User: The target is the molybdopterin synthase sulfur carrier subunit from an Acidobacteriota bacterium: MRVNIRVFARLRDIVGAAELDRDVPTGTTAQRLWEDLVEEFPDISTYTGSISTAVNAEYAKMETVLDDGDEVAFLPPVSGGEVPGSHWVRLCLKN

The starting binder is a nanobody, numbered sequentially along its chain: QVQLVESGGGLVQAGGSLRLSCAASGRTSSRYSYGWFRQAPGKEREIVGAITGPGDKTYYADSVRGRVTISRDYAQNTVYLQMNSLKPEDTAVYYCAALYLPFEPLLPHEEFYEYWGQGTQVTVSS

Predicted complex (target, then binder):
Amino acid sequence: MRVNIRVFARLRDIVGAAELDRDVPTGTTAQRLWEDLVEEFPDISTYTGSISTAVNAEYAKMETVLDDGDEVAFLPPVSGGEVPGSHWVRLCLKN
Amino acid sequence: QVQLVESGGGLVQAGGSLRLSCAASGRTSSRYSYGWFRQAPGKEREIVGAITGPGDKTYYADSVRGRVTISRDYAQNTVYLQMNSLKPEDTAVYYCAALYLPFEPLLPHEEFYEYWGQGTQVTVSS
């Protein structure tokens, strides 16, 4: 099955691209996909345990089983060590 | 690959209005969220506001809240920043940037934006 991988910030610098397309076995999890990327790009291993994962634009657990055509995002901690998904700036939603 | 070109900058009197445009091109550019950032001389670049890919949500920094509006034209693939009641402290180079995936908590963090325009100068005279 085919998946699209999105990487951000320092991960993007290490990988050398913002997105990758990969063929993976049916039943592959986000965790296994991360392990495959670490094998390909060893320098990203420092983020293991602190990485946030999203599947199809929704935060997901590493145990999530992927489907054909899924978009998987790996999000490193933001500057200052805070985990992505925290609100740092309160923005007004109204006009 | 997304390409961004800002336009509409210039000189304007304090209290005036200005509309900036960000023309986006490239595959899947309509799926991106867009942020407007600015950098005044001697200062760090800061977020002005952002709009999600579907255009259903907009976000504004406290320093400009009530004075700016972000909108999109999907037919022209263009993002606009309407600025009203301009002040001398709004003088800066304004940048458009694109962020894939509409993860709202990421919108203020410039390190997540993948593509950036060249910037357009806005100068507000007293």

Where is the site?

Advisor: It spans the target's strand residues Arg6, Phe8, Ala54, Glu71 and Leu75, helical Arg12, and loop residues Ala9, Ala57, Glu58, Tyr59, Pro76, Val78, Ser79, Pro84 and Gly85. All structures and binding outcomes here come from computation, not measurement. Each mutant is compared with the incumbent, the best design so far.

User: The starting binder has no reliable pose, so its contacts are unknown. Can Tyr32 to Arg, in CDR1, out-bind it?

Advisor: No, it is predicted to fall short. The pose remains uncertain, so no contact explains the loss.

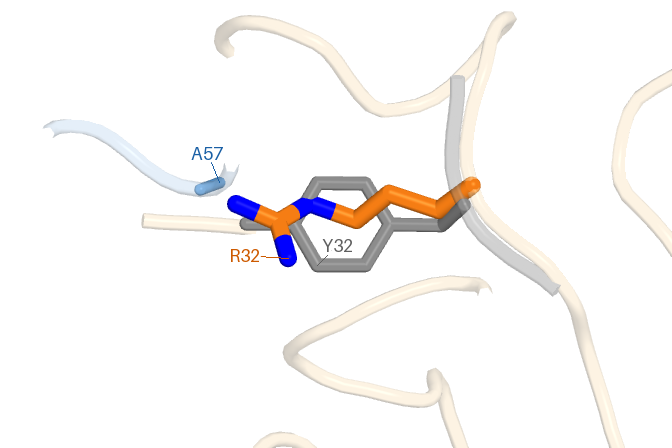
Tyr32 to Arg near target Ala57, with the old binder overlaid on the new pose (old side chain gray, new orange, target blue). Dashes in these pictures mark polar contacts in a single prediction; the discussion ignores those that don't recur across predictions.

User: Is His109 to Tyr, in CDR3, a better binder?

Advisor: No, they are predicted to be on par. The placement is still unresolved, and the starting design stays.

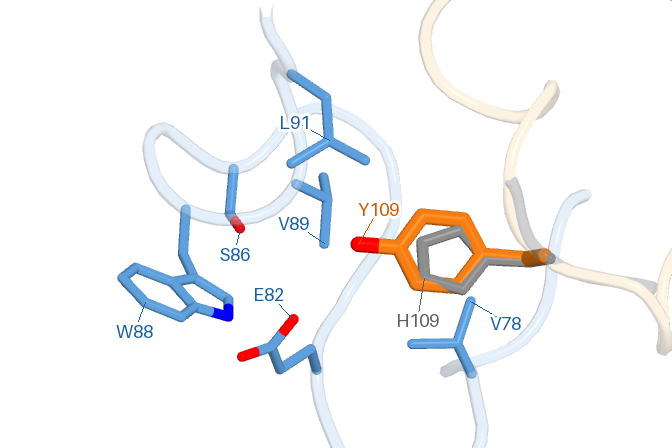
His109 to Tyr with target Val78, Trp88 and neighbors.

User: True or false: Gly55 to Arg, in CDR2, binds less tightly than the incumbent.

Advisor: False; it is predicted to bind more tightly and becomes the incumbent. A pose now emerges, yet Arg55 has no lasting contact with the target. The benefit may be indirect, perhaps because replacing flexible glycine restricts the loop.

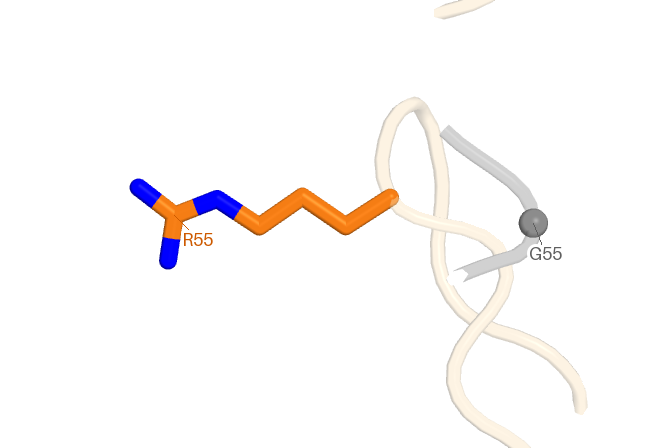
Gly55 to Arg, with the old binder overlaid on the new pose and no target residue close enough to draw.

User: The binder's Glu110, in CDR3, makes no consistent contact. How does Glu110 to Pro bind?

Advisor: Just as the incumbent does, in the prediction, so it is not kept. Proline also stays clear of the target, which probably explains the tolerance.

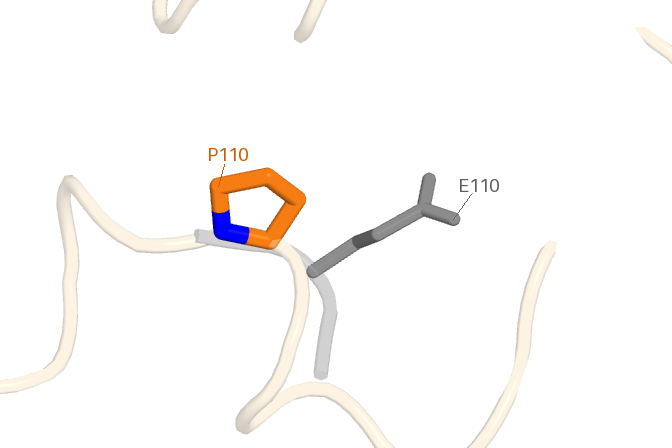
Glu110 to Pro, with no target residue close enough to draw.

User: Tyr113, in CDR3, grazes the target's Arg12. Evaluate Tyr113 to His: better, worse or equivalent?

Advisor: A worse binder, as modelled, and its pose becomes uncertain. So light a contact hardly explains that; the tyrosine may help support the loop itself.

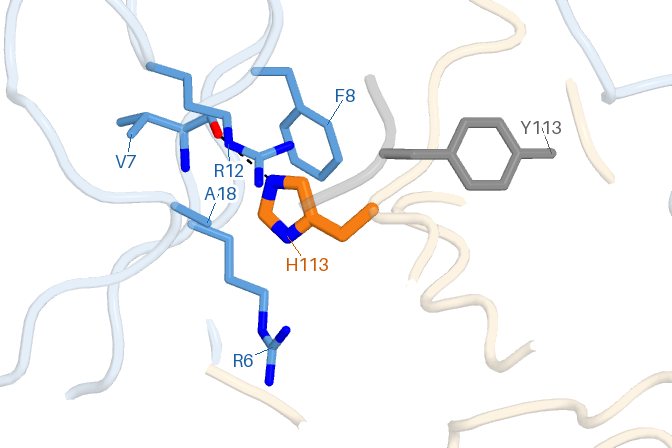
Tyr113 to His with target Arg6, Phe8 and Arg12.

User: Tyr100, in CDR3, rests against the target's Arg6. Following Tyr100 to Val, how does binding compare?

Advisor: It is predicted to be comparable, so the incumbent stays. Valine only brushes Arg6, while the binder's Arg31 loses its salt bridge to target Glu71 and its Leu99 leaves target Phe8. The contacts don't explain the tie, but the aromatic ring seems dispensable.

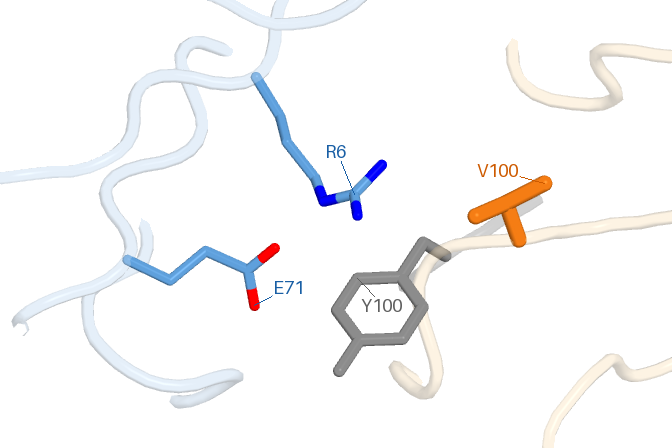
Tyr100 to Val with target Arg6 and Glu71.

User: In the incumbent, CDR1's Arg31 has that salt bridge to Glu71. Can Arg31 to Tyr bind more tightly?

Advisor: No, it falls short in the prediction, and no dependable pose remains. Tyrosine has no positive charge to offer Glu71, a plausible reason.

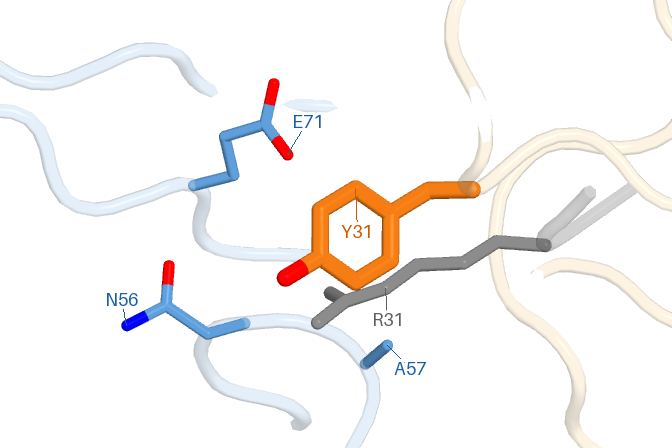
Arg31 to Tyr with target Asn56, Ala57 and Glu71.

User: The binder's own Tyr59, in CDR2, lies against target Trp88 and Arg90. Is Tyr59 to Phe an improvement?

Advisor: No, the two are computed to be on par, and tyrosine stays. Phenylalanine keeps both contacts, suggesting that the hydroxyl adds little.

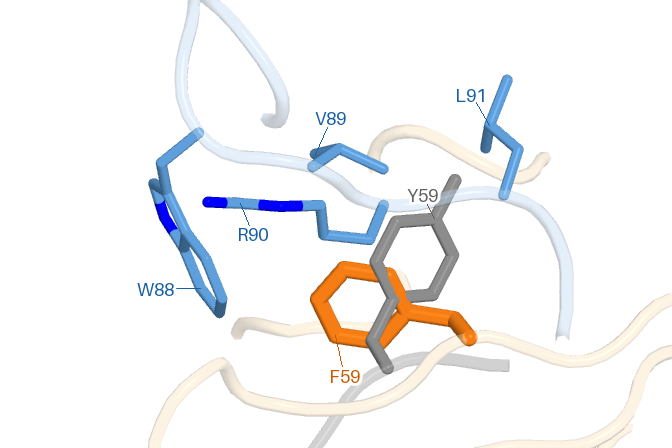
Binder Tyr59 to Phe with target Trp88, Val89, Arg90 and Leu91.

User: Pro108, in CDR3, also touches the target's Trp88. True or false: Pro108 to Tyr binds less tightly.

Advisor: True, it is expected to bind less tightly, and the pose is no longer well defined. Proline's ring may hold a bend in the loop that the bulkier, more flexible tyrosine cannot.

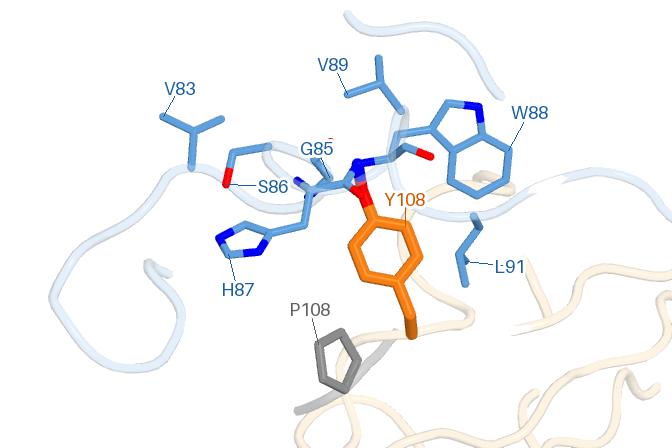
Pro108 to Tyr with target Gly85, Trp88 and neighbors.

User: Back to Tyr100, resting on target Arg6. Describe how Tyr100 to Asn binds.

Advisor: It is predicted to bind more tightly and becomes the incumbent, keeping Arg55. The backbone of Asn100 hydrogen-bonds to Arg6, although the binder's Arg31 now sits near that same positive charge. Since valine only ties, being smaller than tyrosine is not enough. Asparagine may favor a backbone shape that presents the bond.

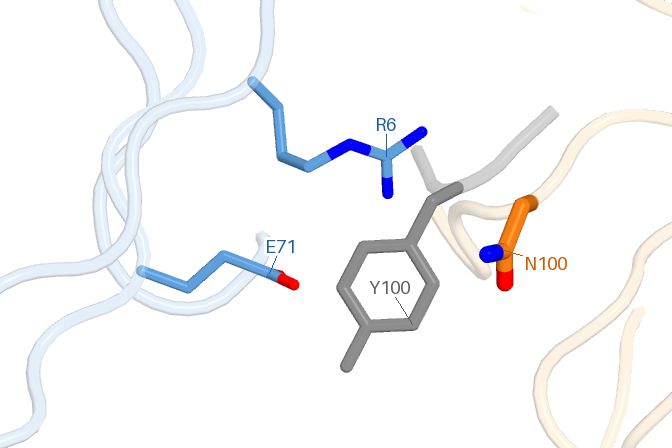
Tyr100 to Asn with target Arg6 and Glu71.

User: Pro105, in CDR3, leans on the target's Tyr59. Is Pro105 to Asp better, worse or equivalent?

Advisor: A far better binder by prediction, and the new incumbent. Asp105 still leans on target Tyr59, and adds hydrogen bonds to it and to the backbone of Gly85. The pose shifts: the binder's Asn100 settles against Arg6, Pro102 meets Ala57, and Glu114 forms a salt bridge with Arg6. Meanwhile its Pro108 leaves Trp88, and His109 and Phe112 leave Pro84. The carboxylate accepts hydrogen bonds that proline's ring cannot, which probably anchors the loop, though the repositioning may contribute too.

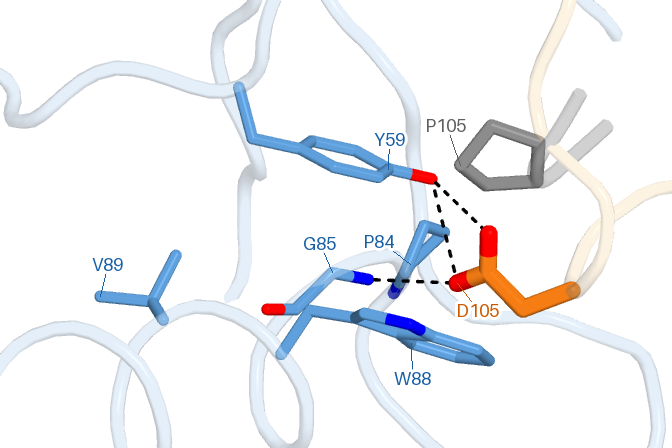
Pro105 to Asp with target Tyr59, Pro84 and Gly85.

User: Phe103, in CDR3, nestles among the target's Ala54, Ala57, Glu58, Tyr59 and Leu75. How does binding compare after Phe103 to Tyr?

Advisor: It is predicted to be far worse, with no trustworthy pose. The only addition is a hydroxyl, so this snug, largely nonpolar pocket probably lacks the room or a hydrogen-bond partner for it.

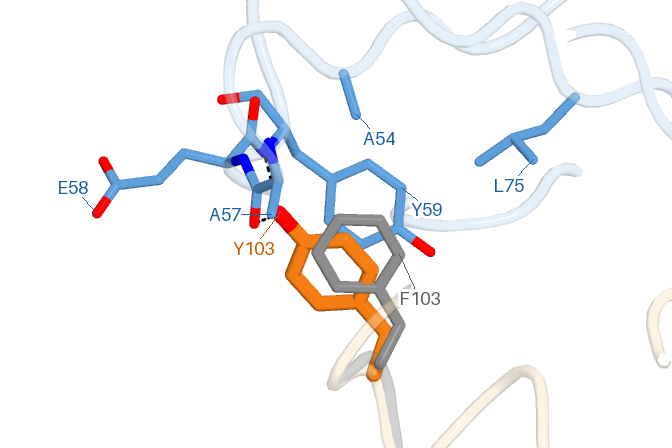
Phe103 to Tyr with target Ala54, Ala57, Glu58, Tyr59 and Leu75.

User: Leu101, in CDR3, contacts target Phe8, Ala57 and Leu75. Can Leu101 to Phe out-bind the incumbent?

Advisor: No, it is predicted to fall far short. The ring keeps Phe8 and Ala57 and reaches Arg6, Glu71 and Ala73, but loses Leu75. The pose shifts, bringing the binder's Tyr59 against Leu91 and Leu93, and its Arg65 against Cys92. However, Asn100 loses its packing against Arg6, Asp105 its bond to Gly85, and Phe112 its contact with Pro76. The ring seems too large for leucine's niche, displacing the loop.

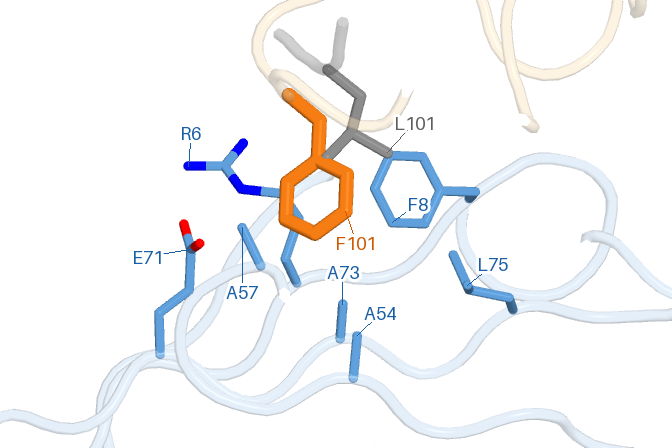
Leu101 to Phe with target Arg6, Phe8, Ala57, Glu71 and Leu75.

User: The binder's Arg31 now touches target Ala57 and pairs with Glu71, while lying near the like-charged Arg6. Is Arg31 to Ser a better binder?

Advisor: No, it is modelled as a poorer one. Serine makes no persistent target contact. With tyrosine also losing here, the salt bridge and arginine's reach appear to outweigh any repulsion from Arg6.

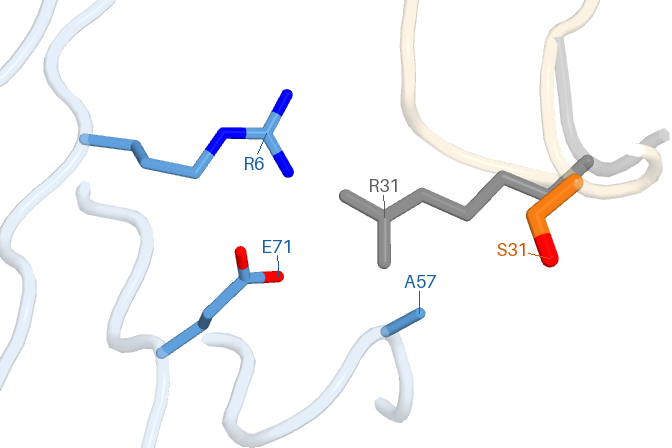
Arg31 to Ser with target Arg6, Ala57 and Glu71.

User: Take Leu101 again, against target Phe8, Ala57 and Leu75. True or false: Leu101 to Trp binds less tightly.

Advisor: True, the predicted binding is far weaker. Tryptophan touches the same residues as phenylalanine, again missing Leu75, and the pose moves. The binder's Leu106 gains Phe8 and its Phe112 gains Pro84, but packing is lost between Asn100 and Arg6, Pro102 and Ala57, and Phe103 and Ala54. Both aromatics suggest that fit matters more here than hydrophobic bulk.

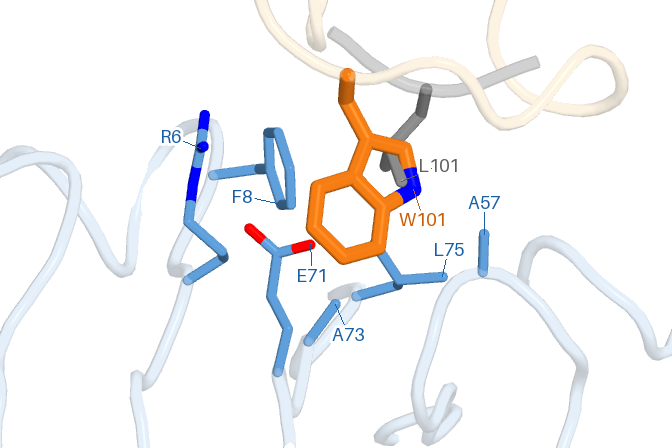
Leu101 to Trp with target Arg6, Phe8, Ala57, Glu71 and Leu75.

User: Glu114, in CDR3, forms a salt bridge with target Arg6 and lies against Phe8. Describe how Glu114 to Asp binds.

Advisor: Far more weakly than the incumbent, according to the prediction. Aspartate pairs with both Arg6 and Arg12, but the Phe8 contact goes, as does the backbone hydrogen bond from the binder's Asn100 to Arg6. Being one carbon shorter, it may hold Arg6 in a position less suited to the rest of the loop.

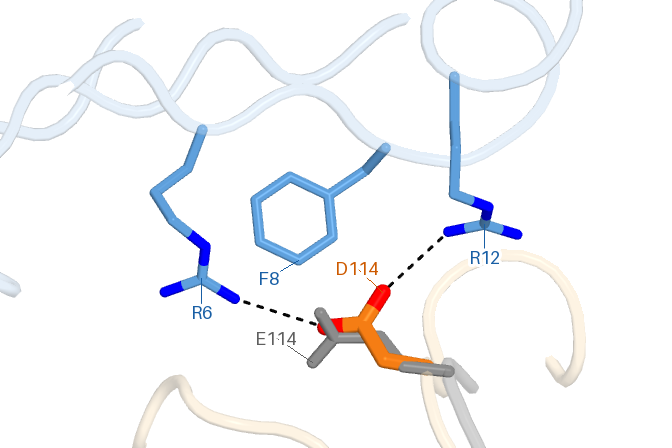
Glu114 to Asp with target Arg6, Phe8 and Arg12.

User: Which design is best overall?

Advisor: The one combining Gly55 to Arg, Tyr100 to Asn and Pro105 to Asp. It has a confidently modelled interface and is predicted to bind far better than the start.

Its sequence is: QVQLVESGGGLVQAGGSLRLSCAASGRTSSRYSYGWFRQAPGKEREIVGAITGPRDKTYYADSVRGRVTISRDYAQNTVYLQMNSLKPEDTAVYYCAALNLPFEDLLPHEEFYEYWGQGTQVTVSS

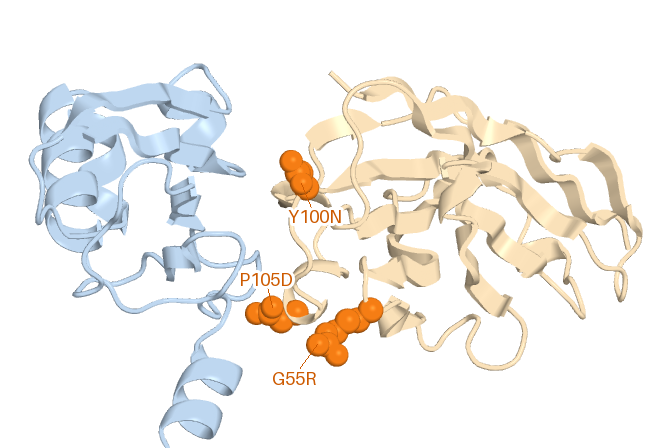
The final complex, with the target pale blue, the binder pale orange and the substituted side chains as orange spheres.

User: What does this target want from a binder?

Advisor: The predictions favor a CDR3 that covers the nonpolar patch around the target's Phe8, Ala57 and Leu75 with closely fitted side chains: leucine at binder position 101 and phenylalanine at 103. The binder's Leu99, Pro102, Leu106 and Phe112 extend that cover, though no substitution tests them.

Around the patch, they favor precise polar partners: binder Asp105 for target Tyr59 and the Gly85 backbone, Arg31 for Glu71, and both Glu114 and the Asn100 backbone for Arg6. Arg55 appears to help without a steady contact.

They disfavor large aromatics at 101, a hydroxyl at 103, a shorter acid at 114 and uncharged replacements at 31, as well as Arg32, Tyr108 and His113 in the earlier designs. Extra contacts or salt bridges bring no predicted gain in the mutants where they disturb this arrangement.